Mutations in an Antibody Fv Against a Thioredoxin Family Protein

The target is a thioredoxin family protein from Ectobacillus, and the sequence shown may be one domain of it: MAIVNATDESFSDSVQDGFVLVGFWAPWSRASHMTETVLKELDEQWGDRLRVVRVNVDRCQAVAYQLGITSIPTWVLFKEGNPFKHITDSQPKSFLDNILQKHI

The starting antibody, VH and VL, with residues numbered sequentially along each chain: VH: QVQLVQSGAEVKKPGSSVKVSCKASGGTFSIYGISWVRQAPGQGLEWMGGILTLFGTKNYAQKFQGRVTITADESTSTAYMELSSLRSEDTAVYYCARARFQFDPESGNFHQGIDIWGQGTTVTVSS VL: QSALTQPASVSASPGQSITISCTGTSSDIGNNNGVSWYQQHPGKAPKLLIFDVSKRASGVSHRFSGSKSGNTASLTISGLQAEDEADYYCSSYASNNKWVFGTGTKVTVL

A model of the two together, with the target as the first chain:
């Protein structure tokens, strides 16, 4: 499944069904560019059990504000359209895997 | 200062539907969750369902699943609750209520309690 | 999901302190900090007092405090006053993002 890049207008449709992991990034933050690779690897590993979404915070400011995105990268996990986990800072795939295994 | 103003009292027959409106005034609608809570005469508060207005996410109590529909219109800052297949036991005061929906890093929570309540709408179901 | 359990009534004299319990499951209370308390006077809509177990809502007297131990949350009203006579409800927004209310407690000021 291709990684979805969401905006304020498309975000709600991206997170409504099942488990969704959202990675927040920006072009001006090199540390946050790793979100694409991490999300690709998680998408391959978790298959249909996880949908992966990537958000450029410059294009999704209302969502970023409401979800408390004050640093990037930041990860937010959704279940059935409801956010329930907020993970700050650069994290290796293995850290995210451990969190996903506890909740999915 | 934000207020939630609900539509007026309704008298309904069993088997019919009711749609209650809830208009927010004096503030923004988009950063909040809107919930619907009812209270039968002499009874406690019962959560029916809610909507996260920015995301469009809807959650319903199991008891009302299939009978309740909650919607919101951001352009008018109005939420709606429609309850179908009414019975006499649905006679109650129906409240809309607002919860701030914003992540709090100190608590780790996305919801912060229901801070503003509408005035209530009395729905009477009688044959 | 079952309502959270509260005592039906509590009474005390002016100036005394009372505590209202709110008991649920580990998912509703024990492992969940999304606990809130509401005050409702007769004929009025509820009013938020406490959220996130122990945080006071804006404009709420410091006489109101909240706490939690195990599967029981507690609301304490110190320096009881006549206007505190009302119904009180706890609520939980559990990990399934659904709300549940307690059975309610009538507080009488003697």
């Amino acid at each position: 499944m291709a990684i979805v890049n969401a905006t304020d207008e498309s975000f709600s449709d991206s997170v409504q069904d099942g488990f969704v992991l959202v990675g927040f990034w920006a072009p001006w933050s090199r540390a946050s560019h790793m979100t694409e690779t991490v999300l690709k690897e998680l998408d391959e590993q978790w298959g249909d059990r996880l949908r992966v979404v990537r958000v450029n915070v410059d294009r999704c400011q209302a969502v970023a504000y409401q979800l408390g995105i004050t640093s990037i990268p930041t990860w937010v996990l959704f279940k059935e359209g409801n956010p329930f986990k907020h993970i700050t800072d650069s994290q290796p795939k293995s850290f995210l895997d451990n969190i996903l295994q506890k909740h999915i | 200062q934000v207020q939630l103003v609900q539509s007026g009292a309704e008298v309904k027959k069993p088997g019919s539907s009711v749609k209650v409106s809830c208009k927010a005034s004096g503030g923004t609608f988009s950063i909040y969750g809107i919930s619907w809570v009812r209270q039968a005469p002499g009874q406690g508060l019962e959560w029916m369902g809610g909507i996260l207005t920015l995301f469009g996410t809807k959650n319903y109590a199991q008891k009302f699943q299939g009978r309740v529909t909650i919607t919101a219109d951001e352009s008018t800052s109005t939420a709606y609750m429609e309850l179908s297949s009414l019975r006499s036991e649905d006679t109650a005061v129906y409240y809309c209520a607002r919860a701030r929906f914003q992540f709090d890093p100190e608590s780790g929570n996305f919801h912060q309690g229901i801070d503003i309540w509408g005035q209530g709408t009395t729905v009477t179901v009688s044959s | 999901q079952s309502a959270l359990t509260q005592p039906a009534s509590v009474s005390a004299s002016p100036g005394q302190s009372i505590t209202i319990s709110c008991t649920g499951t580990s998912s509703d209370i024990g492992n969940n900090n999304g606990v809130s308390w509401y005050q409702q006077h007769p004929g009025k809509a509820p009013k938020l007092l406490i959220f996130d177990v122990s945080k006071r809502a804006s404009g709420v007297s410091h006489r109101f405090s909240g706490s939690k131990s195990g599967n029981t949350a507690s609301l304490t009203i110190s320096g009881l006053q006549a206007e505190d006579e009302a119904d009180y409800y706890c609520s939980s927004y559990a990990s399934n993002n659904k709300w549940v209310f307690g059975t309610g407690t009538k507080v009488t000021v003697l």

Structures and effects on binding alike were computed, the latter from interface scores, and nothing here was measured by experiment.

The first mutant carries four VH mutations, L54Y, F55I, N59S and F110Y. In the starting design, which serves as the baseline, L54 packs against the target's A62, V63 and Q66. F55 sits among F11, V63, L67, F78 and P83, and its backbone hydrogen bonds to Q16. N59 hydrogen bonds to N82, and F110 packs on L67, P83, F84 and H86. The mutant is predicted to show far weaker binding than the baseline, which stays in place. Y110 keeps most of its packing and adds side-chain hydrogen bonds to H86 and to the backbone of L67. Elsewhere there are losses: Y54 no longer reaches V63, I55 touches only F11 and L67, and S59 has no steady contact. A likely reason is that isoleucine is smaller than phenylalanine and fills less of the greasy site around position 55, though the four mutations can't be separated.

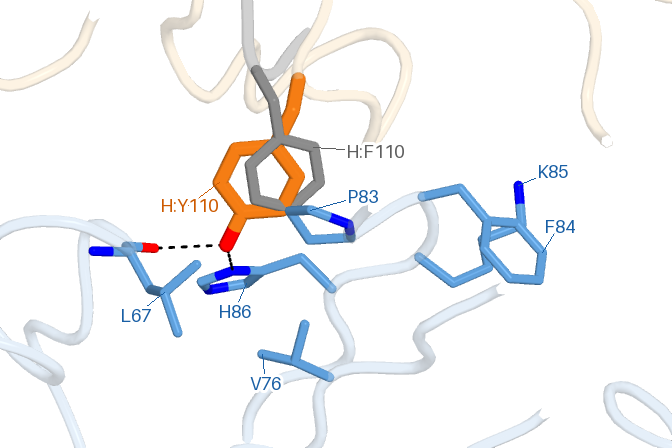
Close-up of VH F110Y, with the old side chain in gray, the new one in orange and the target's L67, V76, P83, F84, K85 and H86 in blue. Each close-up shows one of several predicted models, with close polar atoms joined by dashes; a bond that most other predictions lack is treated as absent in the text.

The next mutant combines VH Y32F and G33A. In the baseline Y32 makes only marginal contact with the target's Q66, and G33 makes none. The mutant's predicted affinity for the target increases, so it becomes the new baseline. The contacts don't explain this. Neither F32 nor A33 holds a steady contact, and the neighboring I31 even loses its backbone hydrogen bond to Q66. An effect on the loop's own shape is possible, but the model doesn't show one directly.

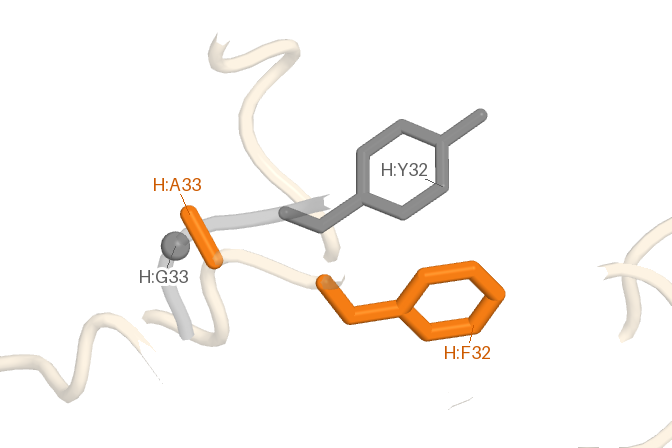
Close-up of VH Y32F and G33A, with no target residue near enough to be drawn.

Next come VH I31V, F55N, F101L and F103Y. I31 now has no steady contact. F55 packs on the target's F11, L67, F78 and P83, with its backbone bonded to Q16, while F101 lies on Q66, L67 and P83, and F103 on H86. It seems from the predictions that this set, placed in the baseline, is strongly unfavorable to binding, and the baseline is kept. N55 retains the backbone bond to Q16 and gains a side-chain hydrogen bond to the backbone of G81, but it now packs on S12 and V15 instead of the greasy cluster. L101 makes only marginal contact, Y103 still packs on H86, and V31 gains packing on Q66. The probable cost is a polar side chain where a large hydrophobic one had been, perhaps compounded by the smaller residue at 101.

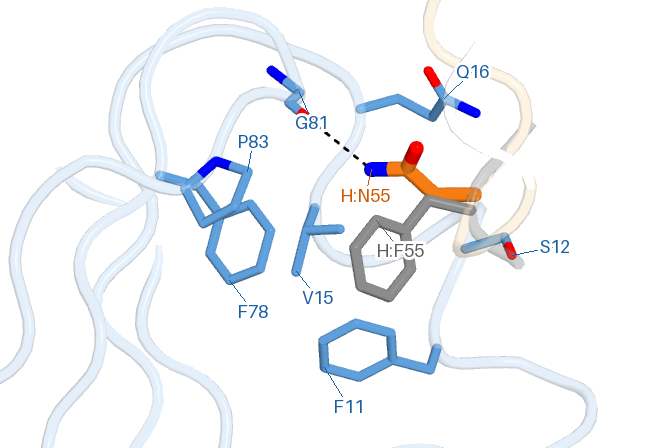
Close-up of VH F55N, with the target's F11, S12, V15, Q16, F78, G81 and P83.

The following mutant has VH L54E and F110L. In the baseline L54 packs on the target's A62, V63 and Q66, and F110 on L67, P83, F84 and H86. Relative to the baseline, the pair is predicted to disfavor complex formation by a wide margin, and it is dropped. The model doesn't settle on a reliable placement, so the new contacts can't be read. A charged glutamate is a poor match for A62 and V63, which may contribute, but the share owed to F110L is unknown.

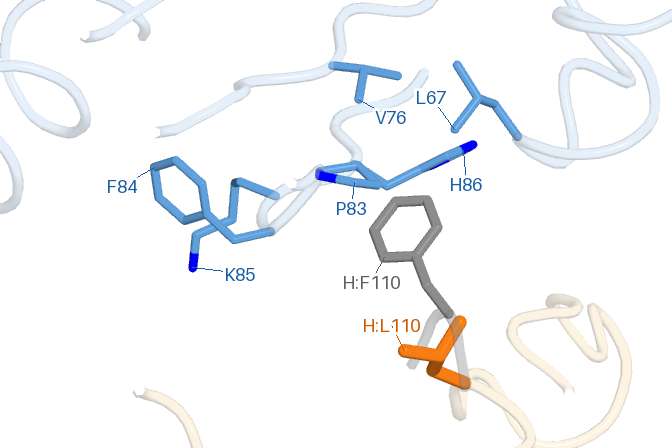
Close-up of VH F110L, laid onto the earlier design's pose, with the target's L67, V76, P83, F84, K85 and H86.

Another mutant brings together VH Q102Y, F110G and H111I with VL A94V. Of the residues replaced, only F110 touches the target steadily, through L67, P83, F84 and H86. Built from the baseline, this mutant is predicted to be much the weaker binder, and the baseline stands. The antibody is modelled in a different pose, in which G110 touches nothing steadily and Y102 only grazes the target's Q61. Glycine has no side chain to replace the lost ring, which plausibly matters here, although the other mutations may also play a part.

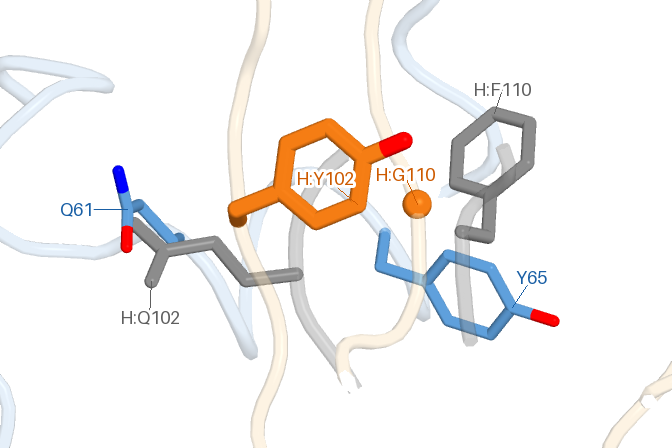
Close-up of VH F110G and Q102Y, with the old binder laid onto the new pose and the target's Q61 and Y65 shown.

Now VH T57D and F103L are joined by VL Y93R and N97L. T57 uses its side chain to hydrogen bond with the target's Q16 and the backbone of G81, and it also packs on G81. F103 packs on H86, Y93 lightly touches N82, and N97 packs on N82. The mutant is expected to show far weaker binding than the baseline, which is retained. No dependable placement emerges, so the new contacts are unknown. One candidate cause is the negative charge of D57, brought close to G81 and its acidic neighbor E80.

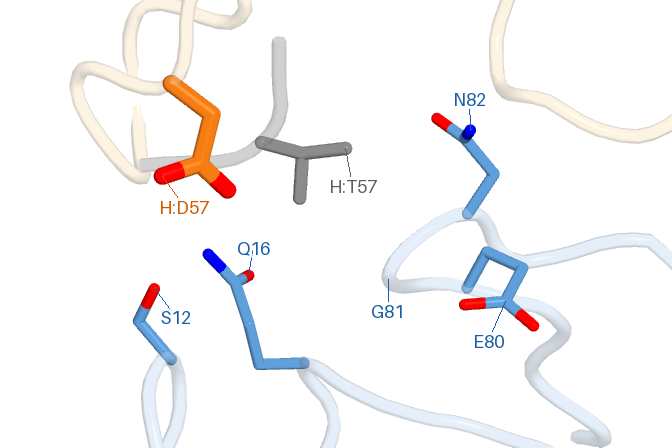
Close-up of VH T57D, with the target's S12, Q16, E80, G81 and N82.

The same two VL mutations, Y93R and N97L, return with VH F55T and F103S. The baseline contacts at stake are those of F55 with the target's F11, L67, F78, P83 and Q16, F103 with H86, and Y93 and N97 with N82. The mutant's predicted affinity decreases, plainly but less drastically than in the previous case, and the baseline is unchanged. Several contacts are new: R93 hydrogen bonds to the backbone of P83, S103 to the backbone of G68, and L97 packs on K79, N82 and F84. T55, however, keeps only its backbone bond to Q16 and some packing on S12. The gains apparently don't make up for losing the large aromatic side chain at 55.

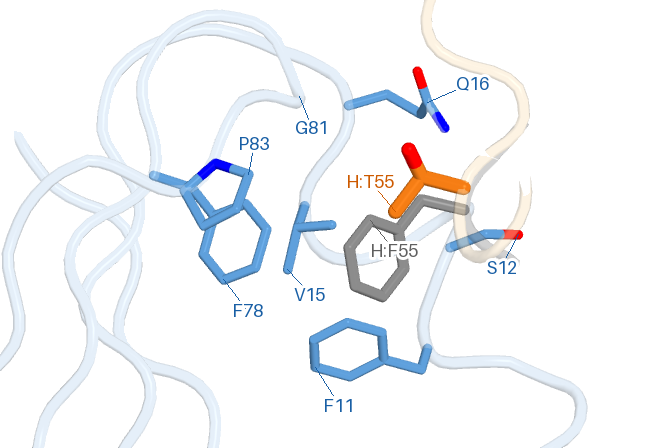
Close-up of VH F55T, with the target's F11, S12, V15, Q16, F78, G81 and P83.

Four more VH mutations follow: L52A, G56A, F101L and F103G. L52 lies loosely against the target's G81, N82 and P83, and G56 against Q16. F101 packs on Q66, L67 and P83, and F103 on H86. It seems from the predictions that this combination is highly unfavorable to binding when placed in the baseline, which is kept. The model gives no trustworthy position for the new side chains. Three of the mutations remove bulk, so lost hydrophobic packing is a reasonable guess, with no way to say which matters most.

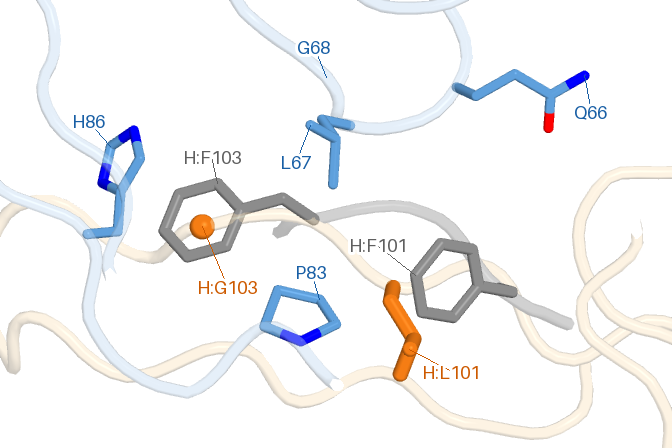
Close-up of VH F101L and F103G, with the target's Q66, L67, G68, P83 and H86.

The next mutant changes four VH positions through F55V, F101W, F103Y and F110K. These phenylalanines cover much of the target's surface between them: F55 on F11, L67, F78 and P83, F101 on Q66, L67 and P83, F103 on H86, and F110 on L67, P83, F84 and H86. Relative to the baseline, the set is predicted to disfavor complex formation strongly, and it isn't carried forward. The pose shifts. V55 holds only L67, W101 moves to A62 and Y65, Y103 to V57 and Q61, and K110 merely brushes Y65. A positively charged lysine is probably ill suited to the old site of F110, which is greasy and also lies near the target's K85.

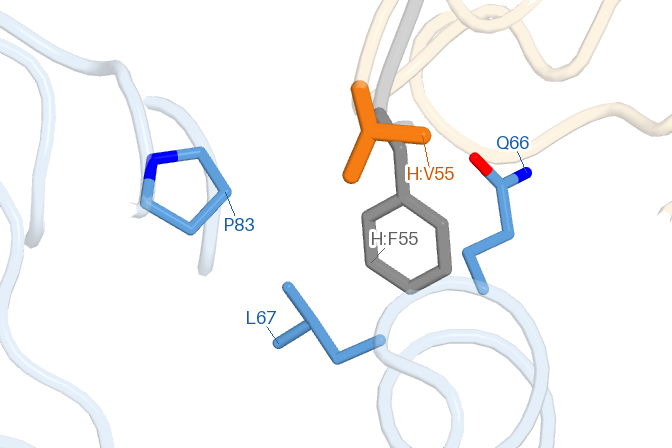
Close-up of VH F55V, with the old binder laid onto the new pose and the target's Q66, L67 and P83 shown.

VH A99V, F103I, N109I and F110Y come next. A99 and N109 have no steady contact in the baseline, F103 packs on the target's H86, and F110 on L67, P83, F84 and H86. Built from the baseline, this mutant is predicted to be the stronger binder, and it becomes the new baseline. Y110 now packs on L67, V76, P83, F84, K85 and H86, its side chain hydrogen bonds to the backbone of L67, and its backbone pairs with that of F84. I109 packs on F84 and K85, I103 stays on H86, and the backbones of S107 and G108 bond to K85 and H86. Tyrosine can pack like phenylalanine while adding a polar group, which may help. Still, F110Y also featured in the first mutant, so its presence doesn't guarantee a gain.

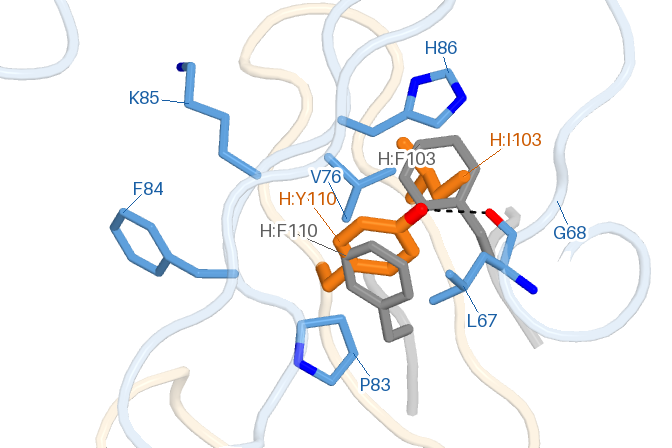
Close-up of VH F110Y and F103I, with the target's L67, G68, V76, P83, F84, K85 and H86.

On this baseline, the next mutant adds VH F55W, F101D, I103Q and G108F. F55 now packs on the target's F11, Q66, L67, F78 and P83, again with a backbone bond to Q16. F101 packs on Q66 and P83, I103 on H86, and G108 pairs backbone to backbone with H86. The mutant is predicted to show far weaker binding than the baseline, which remains. Its placement is too uncertain to read contacts from. Tryptophan is larger than phenylalanine and may not fit at 55, but the charge of D101 could equally be to blame.

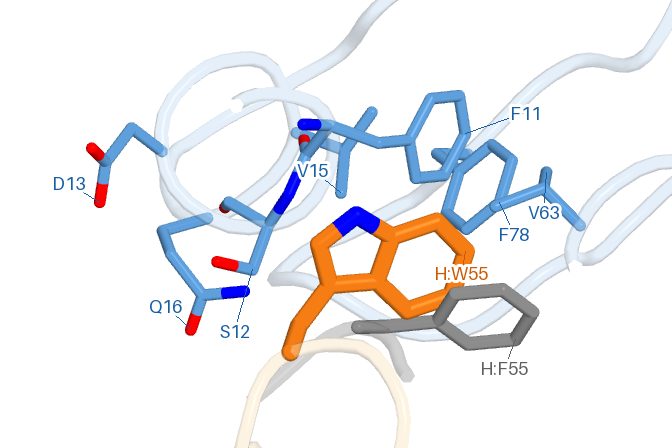
Close-up of VH F55W, laid onto the earlier design's pose, with the target's F11, S12, D13, V15, Q16, V63 and F78.

VH L54I, F101I and Y110L are then combined with VL S95N. L54 packs on the target's A62 and Q66, F101 on Q66 and P83, and S95 on F84, while Y110 has the broad set of contacts described when it was introduced. The predicted affinity decreases greatly, and the baseline is kept. I54 holds the same neighbors as before, but I101 and N95 lose steady contact, and L110 retains only P83 and F84. Leucine can't supply tyrosine's side-chain hydrogen bond or its ring, a likely part of the loss.

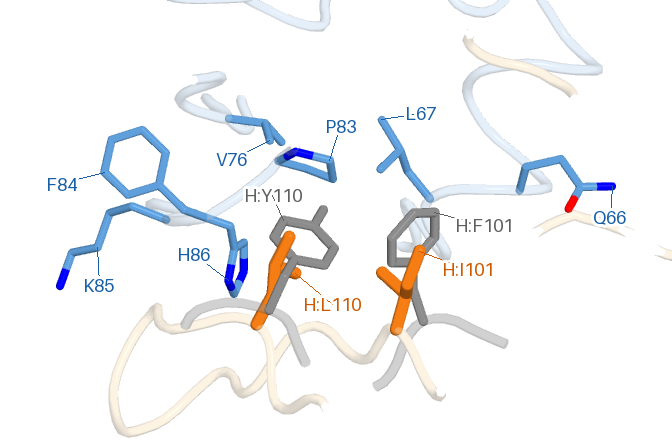
Close-up of VH Y110L and F101I, with the target's Q66, L67, V76, P83, F84, K85 and H86.

Another set is VH F32W, F55D and Y110I with VL S95D. F32 now packs on the target's Q66 and S95 on F84, with F55 and Y110 in their greasy sites. It seems from the predictions that these mutations, placed in the baseline, are severely unfavorable to binding, and they are discarded. No reliable pose is available. A charged aspartate among F11, L67 and F78 is an obvious suspect, though not an isolated one.

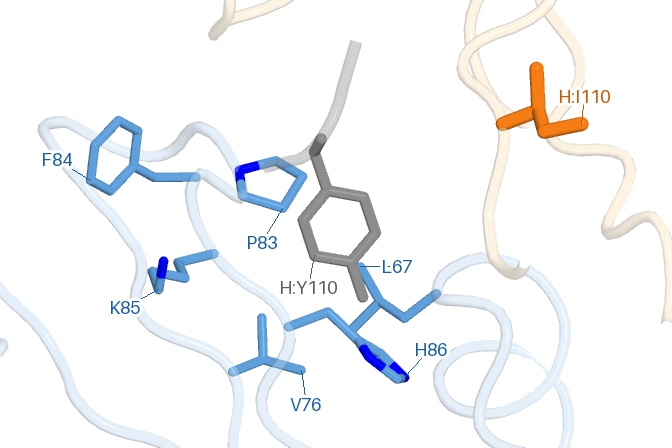
Close-up of VH Y110I, laid onto the earlier design's pose, with the target's L67, V76, P83, F84, K85 and H86.

Next are VH F32L, L54I and F101Y with VL Y93K. The original residues touch the target's Q66 (F32), A62 and Q66 (L54), Q66 and P83 (F101) and, faintly, N82 (Y93). Relative to the baseline, the set is predicted to disfavor complex formation by a large margin, so the baseline stands. L32 and I54 still pack on the target's helix around Q66, but Y101 keeps only P83 and K93 touches nothing steadily. Beyond the mutated sites, F55 loses L67 and T57 loses G81. The binding loops may therefore have shifted slightly, with no single mutation identifiable as the cause.

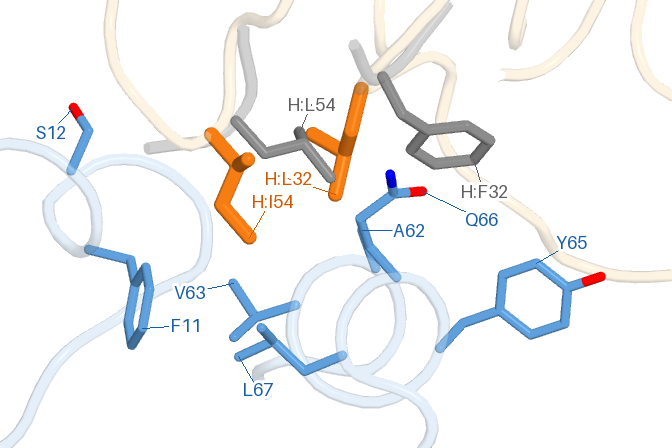
Close-up of VH L54I and F32L, with the target's F11, S12, A62, V63, Y65, Q66 and L67.

VH R100Q, Q102Y, G113V and I114L make up the next mutant. R100 barely meets the target's Y65, and the other three have no steady contact. Built from the baseline, this mutant is predicted to be the stronger binder, and it becomes the new baseline. None of the new side chains touches the target steadily, so the contacts offer no explanation. Any benefit may be indirect, perhaps through the loop itself.

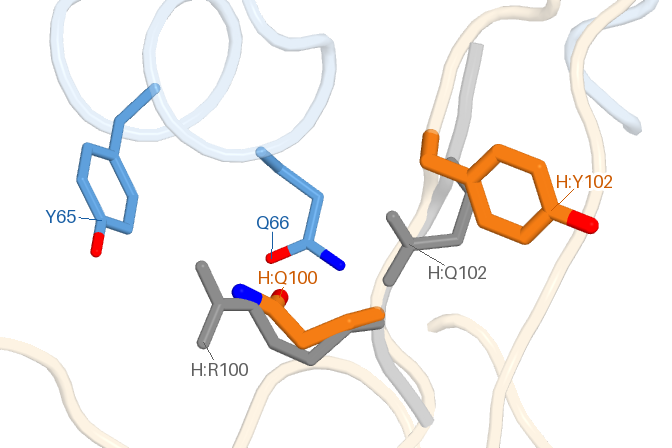
Close-up of VH R100Q and Q102Y, with the target's Y65 and Q66.

A further mutant has VH F29L, L54N and G56D with VL N97L. F29 packs on the target's A62 and Y65, L54 on A62, V63 and Q66, and N97 on N82, while the backbone of G56 bonds to Q16. The mutant is expected to show weaker binding than the baseline, which is retained. L29 loses steady contact, N54 swaps its packing for a hydrogen bond to Q66, and D56 only skims S12 and Q16. L97 still packs on N82. Replacing greasy L54 with polar asparagine beside A62 and V63 probably hurts, perhaps alongside the loss at 29.

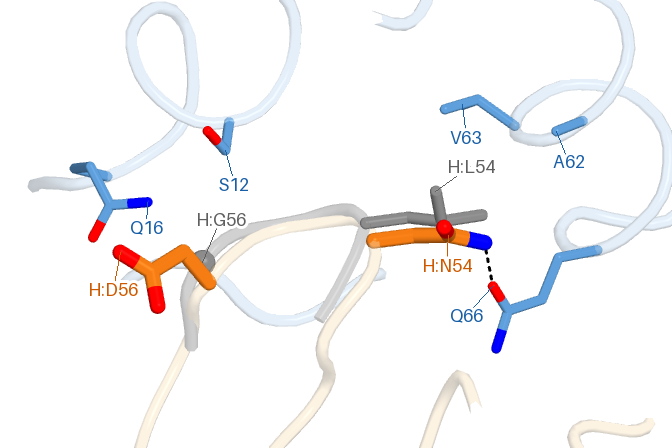
Close-up of VH L54N and G56D, with the target's S12, Q16, A62, V63 and Q66.

The overall best is therefore the mutant with R100Q, Q102Y, G113V and I114L, which also carries Y32F, G33A, A99V, F103I, N109I and F110Y. All its changes are in VH, and it is predicted to bind far better than the starting design: VH: QVQLVQSGAEVKKPGSSVKVSCKASGGTFSIFAISWVRQAPGQGLEWMGGILTLFGTKNYAQKFQGRVTITADESTSTAYMELSSLRSEDTAVYYCARVQFYIDPESGIYHQVLDIWGQGTTVTVSS VL: QSALTQPASVSASPGQSITISCTGTSSDIGNNNGVSWYQQHPGKAPKLLIFDVSKRASGVSHRFSGSKSGNTASLTISGLQAEDEADYYCSSYASNNKWVFGTGTKVTVL

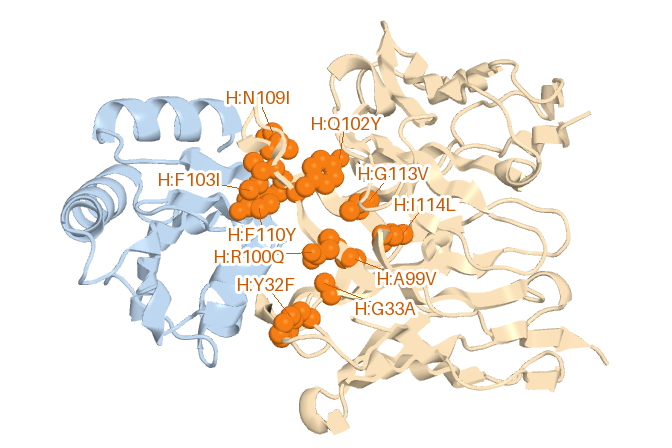
The whole final complex, with the target in pale blue, the binder in pale orange and the side chains that differ from the start as orange spheres.

What the predictions favor for this target is a greasy, well-filled VH surface with a few polar contacts at its edge. VH 55 should stay phenylalanine, set among F11, L67, F78 and P83: smaller, polar, charged and larger replacements all appear only in mutants predicted to be weaker. VH 54 favors leucine against A62, V63 and Q66, and even isoleucine fares poorly in company. VH 101 likewise favors phenylalanine on Q66 and P83. VH 110 wants an aromatic ring, with tyrosine promising when its neighbors suit it, while leucine, isoleucine, glycine and lysine are best avoided. At VH 103, isoleucine against H86 is compatible with the best design, and I109 adds packing on F84 and K85. At the edge, T57 and N59 are worth keeping for their hydrogen bonds to G81 and N82, and acidic residues near E80 look risky. VL appears to contribute less, mainly through S95 on F84 and N97 on N82, and none of the VL changes appears in a mutant predicted to be stronger. Because mutations always came in groups, these are preferences rather than proofs, and the predicted gains from residues that don't touch the target remain unexplained.